Side-chain substitutions in a minibinder against alpha-acetolactate decarboxylase

The target is an alpha-acetolactate decarboxylase from Alphaproteobacteria, an enzyme of the family that converts acetolactate to acetoin. The binding site comprises an exposed strand, the loop that follows it and a neighbouring, largely nonpolar surface. All structures here are computed, and every change in binding reflects how a structure prediction model rates the variant's interface, with nothing measured.

Target sequence: MTRPMLWRALMLLLFAAASAPAPAAEVYQISTISSLLAGGYDGDTTVGELLRHGSLGLGTFNGVDGEMMLLDGKVYRGTVDGRAHLVASSELTPFAVVVAWQPQGSAQVAAGQSLEQLEAALDALPYSPSRILAARVDGRFESIAIRSEPKQQPPYRSLAEVIKAQQVVHTLDAVDGTLIGFRFPAAAKSVNVRGWHFHFLTADRRRGGHVLGLTTGQGAALLQEVSDLRIRFPAQGPAASAGEDEIRAVERAR

Starting binder, 92 residues: DDDDDDDDDDEIEKEFKKKLTKEQYKKFQKLLEKAAKDYKIDKDEEPDEIRLDLKIIEVFSKFLDEAKKDGVPVTLLEALRYFKVYVRKKQK

The two are predicted to dock like this:
């Protein structure tokens, strides 16, 4: 009776001890969200190069060929069937964000929260709203809605049009897994998604995608505050840029 | 060693100037000067990268919003590419 509880408490204490502050890291990002949404789907950065800059991240692949979950130094593609697959280091990305993952703080995640309630709980933590916040949330999810989209062919449509026409949504029930999240402040709205952006990967690493909604079970969040951004320019940029309304439509489209 | 960079830099500057009116370009040059005042290129920074704090991003994003309202949509990537050219030339 006491051993399982002691083991859980010891594991939580070990995580807390390992979260001692490290020097502030930068977020490393390929391109911008506004360029991606405008049809900038052809990048020249490999997954292997991306992995040299960190072990926690999210993004997509060339042609918007699924959803990227970068976790524990590995990169997965969430495909339209709701599955997740390890990807080769030679795969190309037009847009991704990664951090050298060194969590600085932790919080408990209460059961029964919606995505919006989870986001509000994370925003209530004592971190600067003018900085980037990276989060890893491990736990049980009573439900979670993930989406992905198929690879696009030139000539490219806007990502808002792609998502409206072709996204595929899967709802998983009673699963364990990891949320990977970044919150960008309003000041950086054309760089990345303003507010929280989450991708999800199941504990067995077999399913994943972009998160549209959820209901939490119990879990724990690890957090890292970041003030600097390193942006890598693509060799060829898109001809136009997407506005904030288009970004919001893509991020929350149901 | 740095010859290709000079030709690419000139093209980046030329293409960026074409997208702006003279008045917009004057405004942007003031923003470049202010943002570059304490900026230093990292020794390990690749030619196709730029490192920024979020304050610089905020300033450029505000300019981009105004340019878009005037019917001249300049992307953040284009503004940042030119900013790197500007800083490289100032630090040469």
């Amino acid at each position: 009776m006491t051993r399982p509880m002691l083991w859980r408490a010891l594991m939580l204490l070990l995580f807390a001890a390992a979260s001692a502050p490290a020097p502030a890291a930068e977020v490393y990002q390929i391109s911008t969200i506004s360029s991606l949404l405008a049809g900038g789907y052809d990048g020249d950065t490999t997954v292997g190069e991306l992995l040299r800059h960190g072990s926690l991240g999210l993004g997509t692949f060339n042609g918007v060929d699924g959803e990227m979950m970068l976790l524990d130094g590995k990169v997965y593609r969430g495909t339209v069937d709701g599955r997740a697959h390890l990807v080769a280091s030679s795969e190309l990305t037009p847009f991704a964000v990664v951090v050298a993952w060194q969590p600085q703080g932790s919080a408990q995640v209460a059961a029964g929260q919606s995505l919006e309630q989870l986001e509000a709980a994370l925003d209530a933590l004592p971190y600067s709203p003018s900085r980037i916040l990276a989060a890893r949330v491990d736990g049980r999810f009573e439900s979670i809605a993930i989406r992905s989209e198929p690879k696009q062919q030139p000539p490219y449509r806007s990502l808002a049009e792609v998502i409206k026409a072709q996204q595929v949504v899967h709802t998983l029930d009673a699963v364990d897994g990891t949320l990977i999240g970044f919150r960008f402040p309003a000041a950086a709205k054309s760089v990345n998604v303003r507010g929280w952006h989450f991708h999800f990967l199941t504990a067995d690493r077999r399913r994943g995608g972009h998160v549209l909604g959820l209901t939490t079970g119990q879990g724990a969040a690890l957090l890292q505050e970041v003030s600097d951004l390193r942006i890598r320019f693509p060799a060829q940029g898109p001809a136009a840029s997407a506005g904030e309304d288009e970004i919001r439509a893509v991020e929350r489209a149901r | 060693d740095d010859d290709d960079d000079d030709d690419d830099d000139d093209e980046i500057e030329k293409e960026f100037k074409k997208k702006l009116t003279k008045e917009q370009y004057k405004k942007f040059q003031k923003l470049l000067e202010k943002a570059a005042k304490d900026y230093k290129i990292d020794k390990d920074e690749e030619p196709d990268e730029i490192r920024l704090d979020l304050k610089i991003i905020e300033v450029f994003s505000k300019f981009l919003d105004e340019a878009k309202k005037d019917g001249v949509p300049v992307t953040l990537l284009e503004a940042l590419r030119y900013f790197k050219v500007y800083v490289r030339k100032k630090q040469k």

In the starting model, binder residues 48 to 52 run alongside the target strand, forming backbone hydrogen bonds with Leu229, Ile231 and Phe233. Acidic binder side chains pair with the target's Arg230 and Arg232. The binder's third helix lies against target residues 187 to 191, and its fourth against Thr32, Phe233 and Pro234. Each design below makes one substitution in the best design so far and is compared with it.

The first design has aspartate in place of Glu58, a third-helix residue that rests against the target's Ala187. Predicted affinity is essentially unchanged, and the starting design is retained. Asp58 still reaches Ala187, although the binder's Leu77 loses contact with the target's Ser31. This small contact apparently does not need the extra length of glutamate.

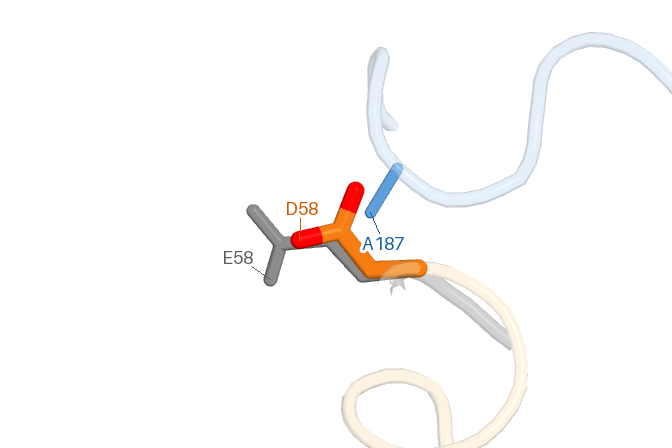
Aspartate in place of Glu58 beside Ala187, with the old side chain gray, the new one orange and target residues blue. In every panel, a dashed line is a polar contact in that particular model; the text goes by what most predictions agree on, which may be fewer bonds.

The next design puts glutamate in place of Asp53, a loop residue just past the binder's strand that only grazes the target's Ser227 and Asp228. This is predicted to impair binding severely, and the substitution is dropped. The model cannot place the variant with confidence, and such faint original contacts do not explain why. One possibility lies within the binder: aspartate often caps the start of a helix, a role that glutamate fills poorly.

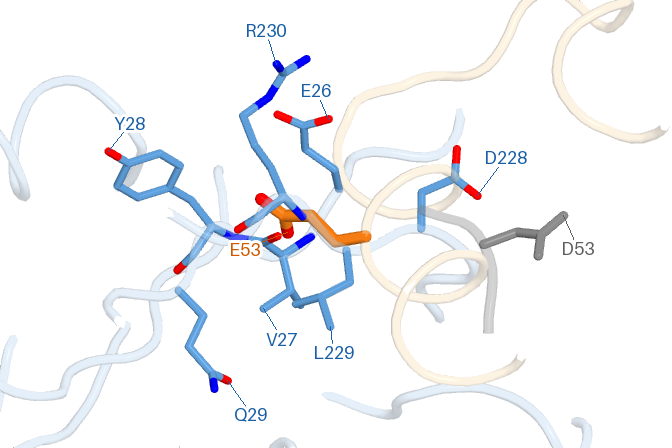
Glutamate in place of Asp53, overlaid on the earlier pose, near target residues 26 to 29 and 228 to 230.

Phenylalanine is then tried in place of Glu45, a binder loop residue in marginal contact with the target's Arg230. Predicted affinity is lower, so glutamate stays. The ring lies against Arg230 and the binder's Glu49 gains contact with the target's Tyr28, but the salt bridges from binder Asp42 to Arg230 and from binder Arg51 to target Asp228 disappear. Arg51 also stops packing against Arg230. The ring probably disturbs a charged network worth more than the packing it adds.

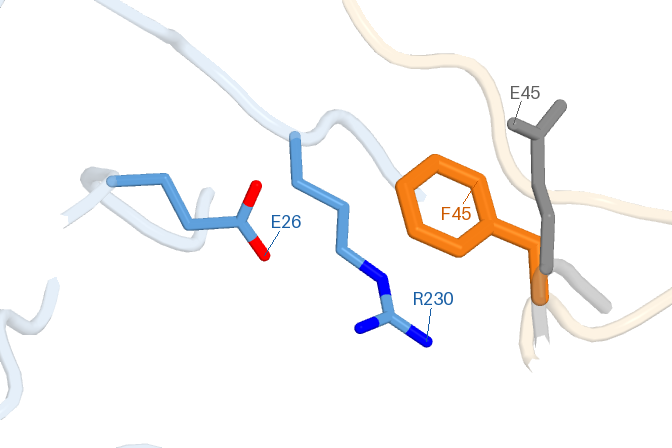
Phenylalanine in place of Glu45, with the target's Glu26 and Arg230.

Another design has lysine in place of Glu45, reversing the charge at the edge of Arg230. It is predicted to leave binding about the same and is not carried forward. Lys45 makes no persistent contact with the target. The binder's Glu49 gains packing with Tyr28 and a salt bridge with Arg232, while approaching the like charge of the target's own Glu49. Position 45 thus seems not to need an acid, and a flexible side chain may avoid the disturbance a ring causes.

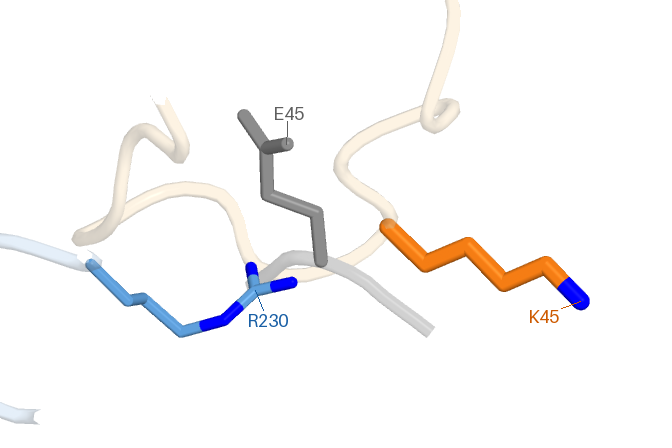
Lysine in place of Glu45, with the target's Arg230.

On the binder's strand, lysine goes in place of Arg51, which forms salt bridges with the target's Glu26 and Asp228 and packs against Asp228 and the similarly charged Arg230. The substitution is predicted to improve binding, and this becomes the best design so far. Lys51 keeps the packing and remains near Arg230, but shows neither salt bridge in this model, while binder Glu49 gains contact with Tyr28. The contacts do not readily explain the gain, though a smaller charged group may fit more easily beside Arg230.

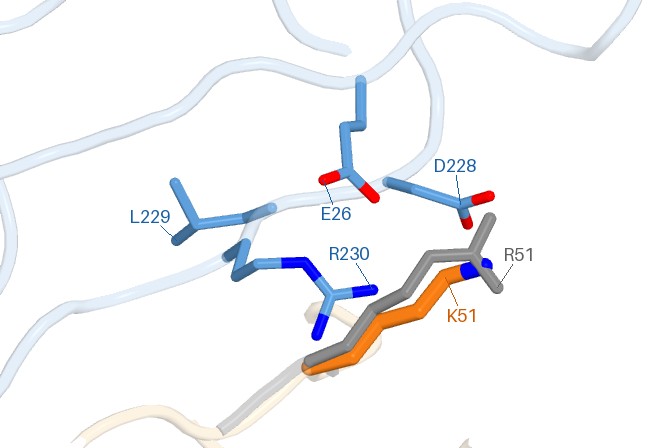
Lysine in place of Arg51, with the target's Glu26, Asp228, Leu229 and Arg230.

With Lys51 carried forward, the next design has glutamine in place of Leu80, a fourth-helix residue lying against the target's Phe233. It is predicted to destabilize the complex greatly and is set aside. No reliable pose emerges. Glutamine is close to leucine in size, but its amide needs hydrogen-bond partners, so the likely problem is polarity at a hydrophobic contact.

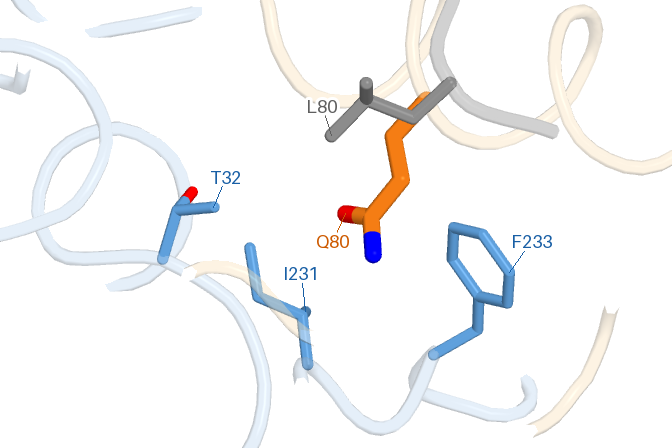
Glutamine in place of Leu80, overlaid on the earlier pose, with the target's Thr32, Ile231 and Phe233.

One helical turn earlier, alanine is tried in place of Leu77, which contacts the target's Thr32, Phe233 and Pro234. Predicted affinity is much lower, and leucine is kept. Ala77 only brushes Ser35 and Phe233, and the binder's Leu76 loses contact with the target's Ser190. Elsewhere, binder Leu54 meets target Ser227 and binder Asp53 nears the like charge of Asp228. A methyl group presumably leaves too much of the leucine's space unfilled.

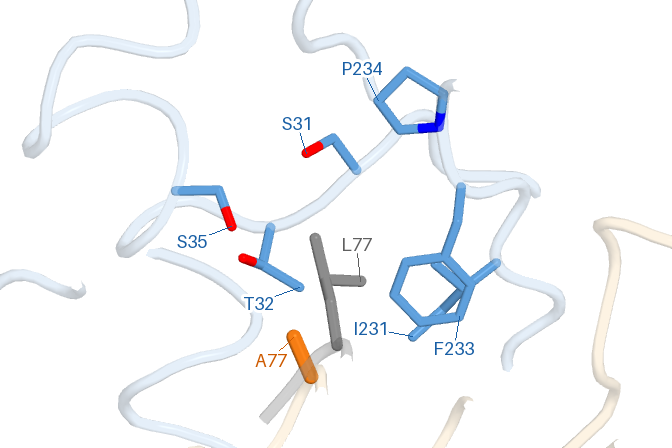
Alanine in place of Leu77, among the target's Ser31, Thr32, Ser35, Ile231, Phe233 and Pro234.

The following design has isoleucine in place of Arg81, which lies along the target's Phe233 and hydrogen-bonds to the backbone of Pro234. This is predicted to impair binding sharply and is not adopted. The binder's placement becomes uncertain. Arginine offers a long nonpolar stem with a hydrogen-bond donor at its tip, and isoleucine plausibly falls short because it has neither the reach nor the donor.

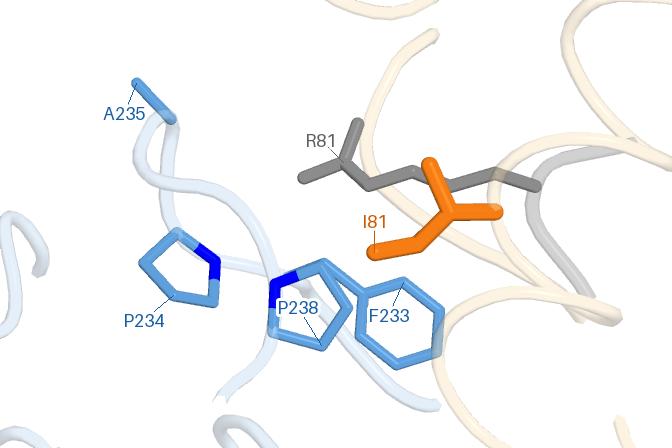
Isoleucine in place of Arg81, with the target's Phe233, Pro234, Ala235 and Pro238.

In the third helix, arginine goes in place of Lys68, which makes only glancing contact with the target's Ser241 and Gly243. Predicted affinity hardly moves, and lysine remains. Arg68 does form a salt bridge with the target's Glu246. An ion pair at the rim probably adds little because water competes for both charges.

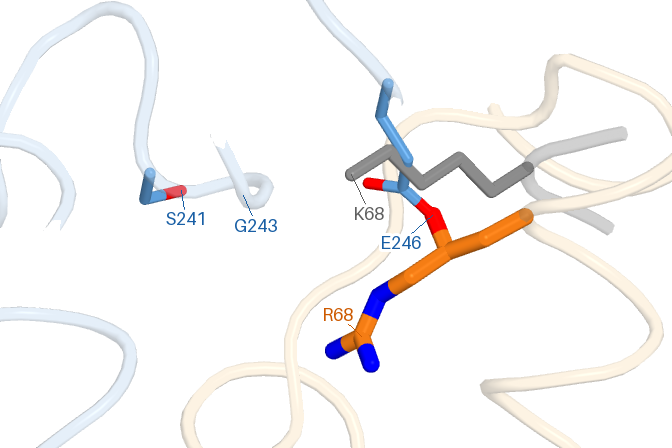
Arginine in place of Lys68, with the target's Ser241, Gly243 and Glu246.

Arginine is next tried in place of Ile50, a strand residue whose backbone pairs with the target's Ile231 and whose side chain rests on Phe233. The substitution is predicted to destabilize the complex severely and is discarded. The model finds no dependable binding arrangement. A long, charged side chain probably cannot reproduce the compact fit of isoleucine against the ring.

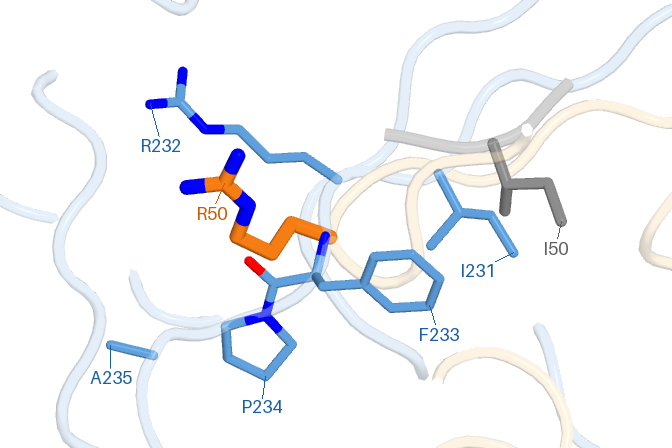
Arginine in place of Ile50, overlaid on the earlier pose, with target residues Ile231 to Ala235.

The next design has alanine in place of Leu54, a third-helix residue in contact with the target's Arg131 and Pro185. Predicted affinity is higher, and this design, with Lys51 and Ala54, becomes the best so far. Ala54 itself only skims the target's Ser130, but contacts change along the helix. Binder Ile57 exchanges the target's Val191 for Ala188, Glu58 leaves Ala187, and Ser61 gains a hydrogen bond to the Ala187 backbone. Removing bulk may let the helix settle more favorably against the target.

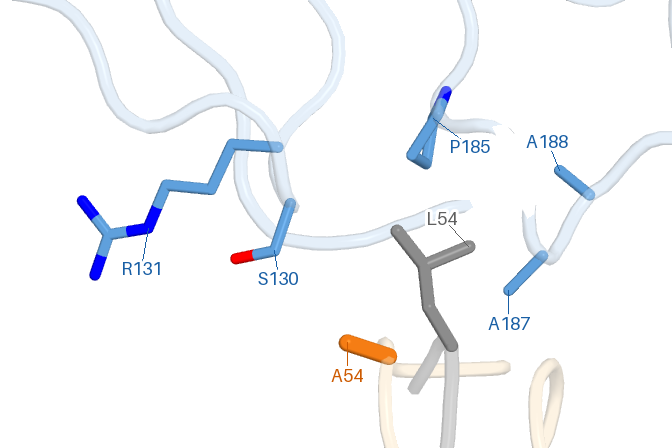
Alanine in place of Leu54, with the target's Ser130, Arg131, Pro185, Ala187 and Ala188.

On this background, isoleucine is again put in place of Arg81, which still contacts Phe233 and the Pro234 backbone. Predicted affinity is far lower, and arginine stays. This time Ile81 is seen packing against Phe233, but the hydrogen bond to Pro234 is gone, as is that from binder Ser61 to Ala187. Nonpolar contact with the ring appears insufficient at this position.

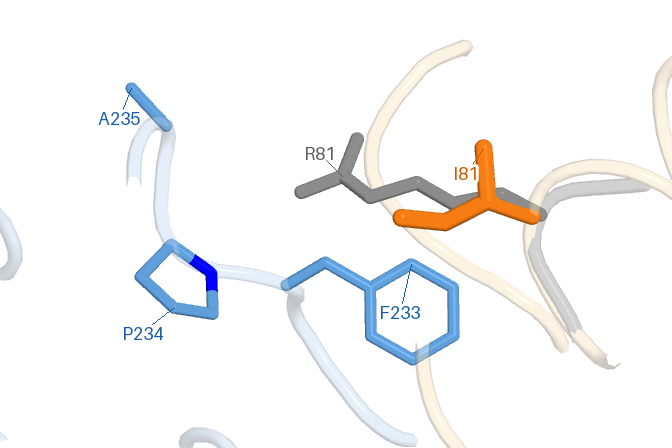
Isoleucine in place of Arg81, with the target's Phe233, Pro234 and Ala235.

A further design puts tyrosine in place of Arg81, at the same contacts with Phe233 and Pro234. It is predicted to impair binding greatly and is not kept. Tyr81 packs against the target's Phe233 and Pro238, binder Leu77 and Glu78 also reach Pro238, and Thr75 meets the target's Ser241. However, the Pro234 hydrogen bond is absent, and binder Leu52 loses its packing with Ile231. Both tyrosine and isoleucine forfeit that bond, which suggests that it matters more than added contact area.

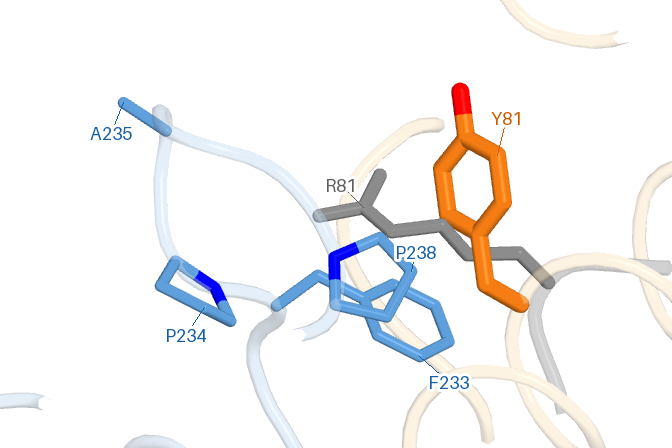
Tyrosine in place of Arg81, with the target's Phe233, Pro234, Ala235 and Pro238.

Leucine is then tried in place of Ile50, the strand residue that pairs with Ile231 and touches Phe233. This is predicted to destabilize the complex markedly, and isoleucine is retained. The binder shifts to a different pose, in which Leu50 has no stable target contact. Taken with the arginine result, this suggests that shape matters as well as hydrophobicity: isoleucine branches at its beta carbon, which favors a strand conformation, and neither replacement does.

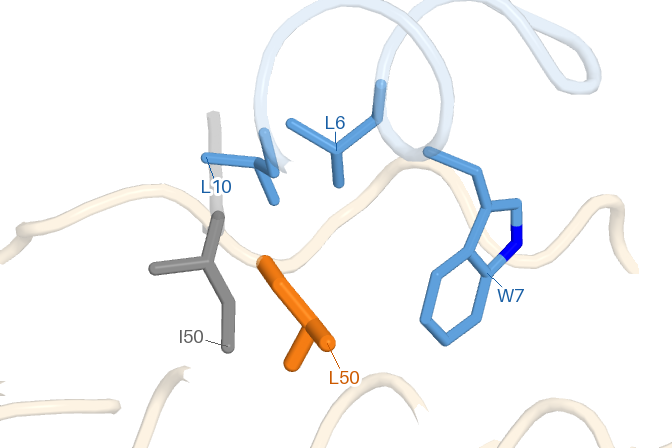
Leucine in place of Ile50, with the earlier binder overlaid on the new pose and the target's Leu6, Trp7 and Leu10 drawn.

The best design overall has lysine in place of Arg51 and alanine in place of Leu54. Its predicted affinity is higher than that of the starting design, and its interface is modelled with confidence. In this final model, Lys51 does form a salt bridge with the target's Asp228, as does Glu45 with Arg230.

Final binder sequence: DDDDDDDDDDEIEKEFKKKLTKEQYKKFQKLLEKAAKDYKIDKDEEPDEIKLDAKIIEVFSKFLDEAKKDGVPVTLLEALRYFKVYVRKKQK

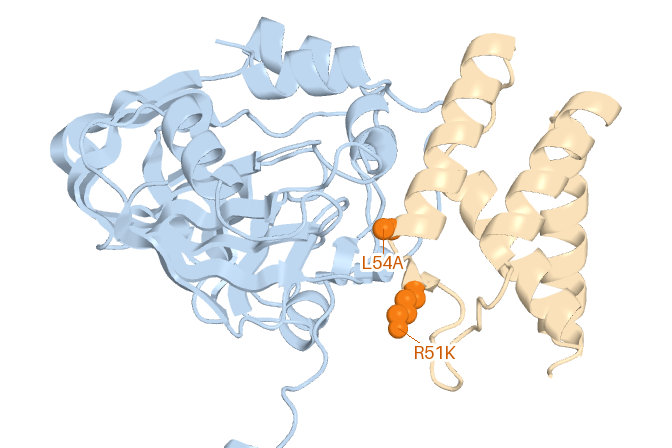
The whole final complex, with the target pale blue, the binder pale orange and the side chains that differ from the start as orange spheres.

For this target, the predictions favor a binder that pairs a strand with target residues 229 to 233 and surrounds Phe233 with closely fitting side chains. On the binder, these are a beta-branched isoleucine at 50, leucines at 77 and 80, and an arginine at 81 that also reaches the Pro234 backbone. Acidic side chains face the target's Arg230 and Arg232, with lysine preferred to arginine at binder position 51. The predictions also favor aspartate at 53 and a small residue at 54, while the conservative substitutions at 58 and 68 make little difference. They argue against adding polarity at 50 or 80, reducing bulk at 77, trading the hydrogen bond at 81 for packing, or placing an aromatic ring at 45, and they caution that even leucine is no safe replacement for Ile50.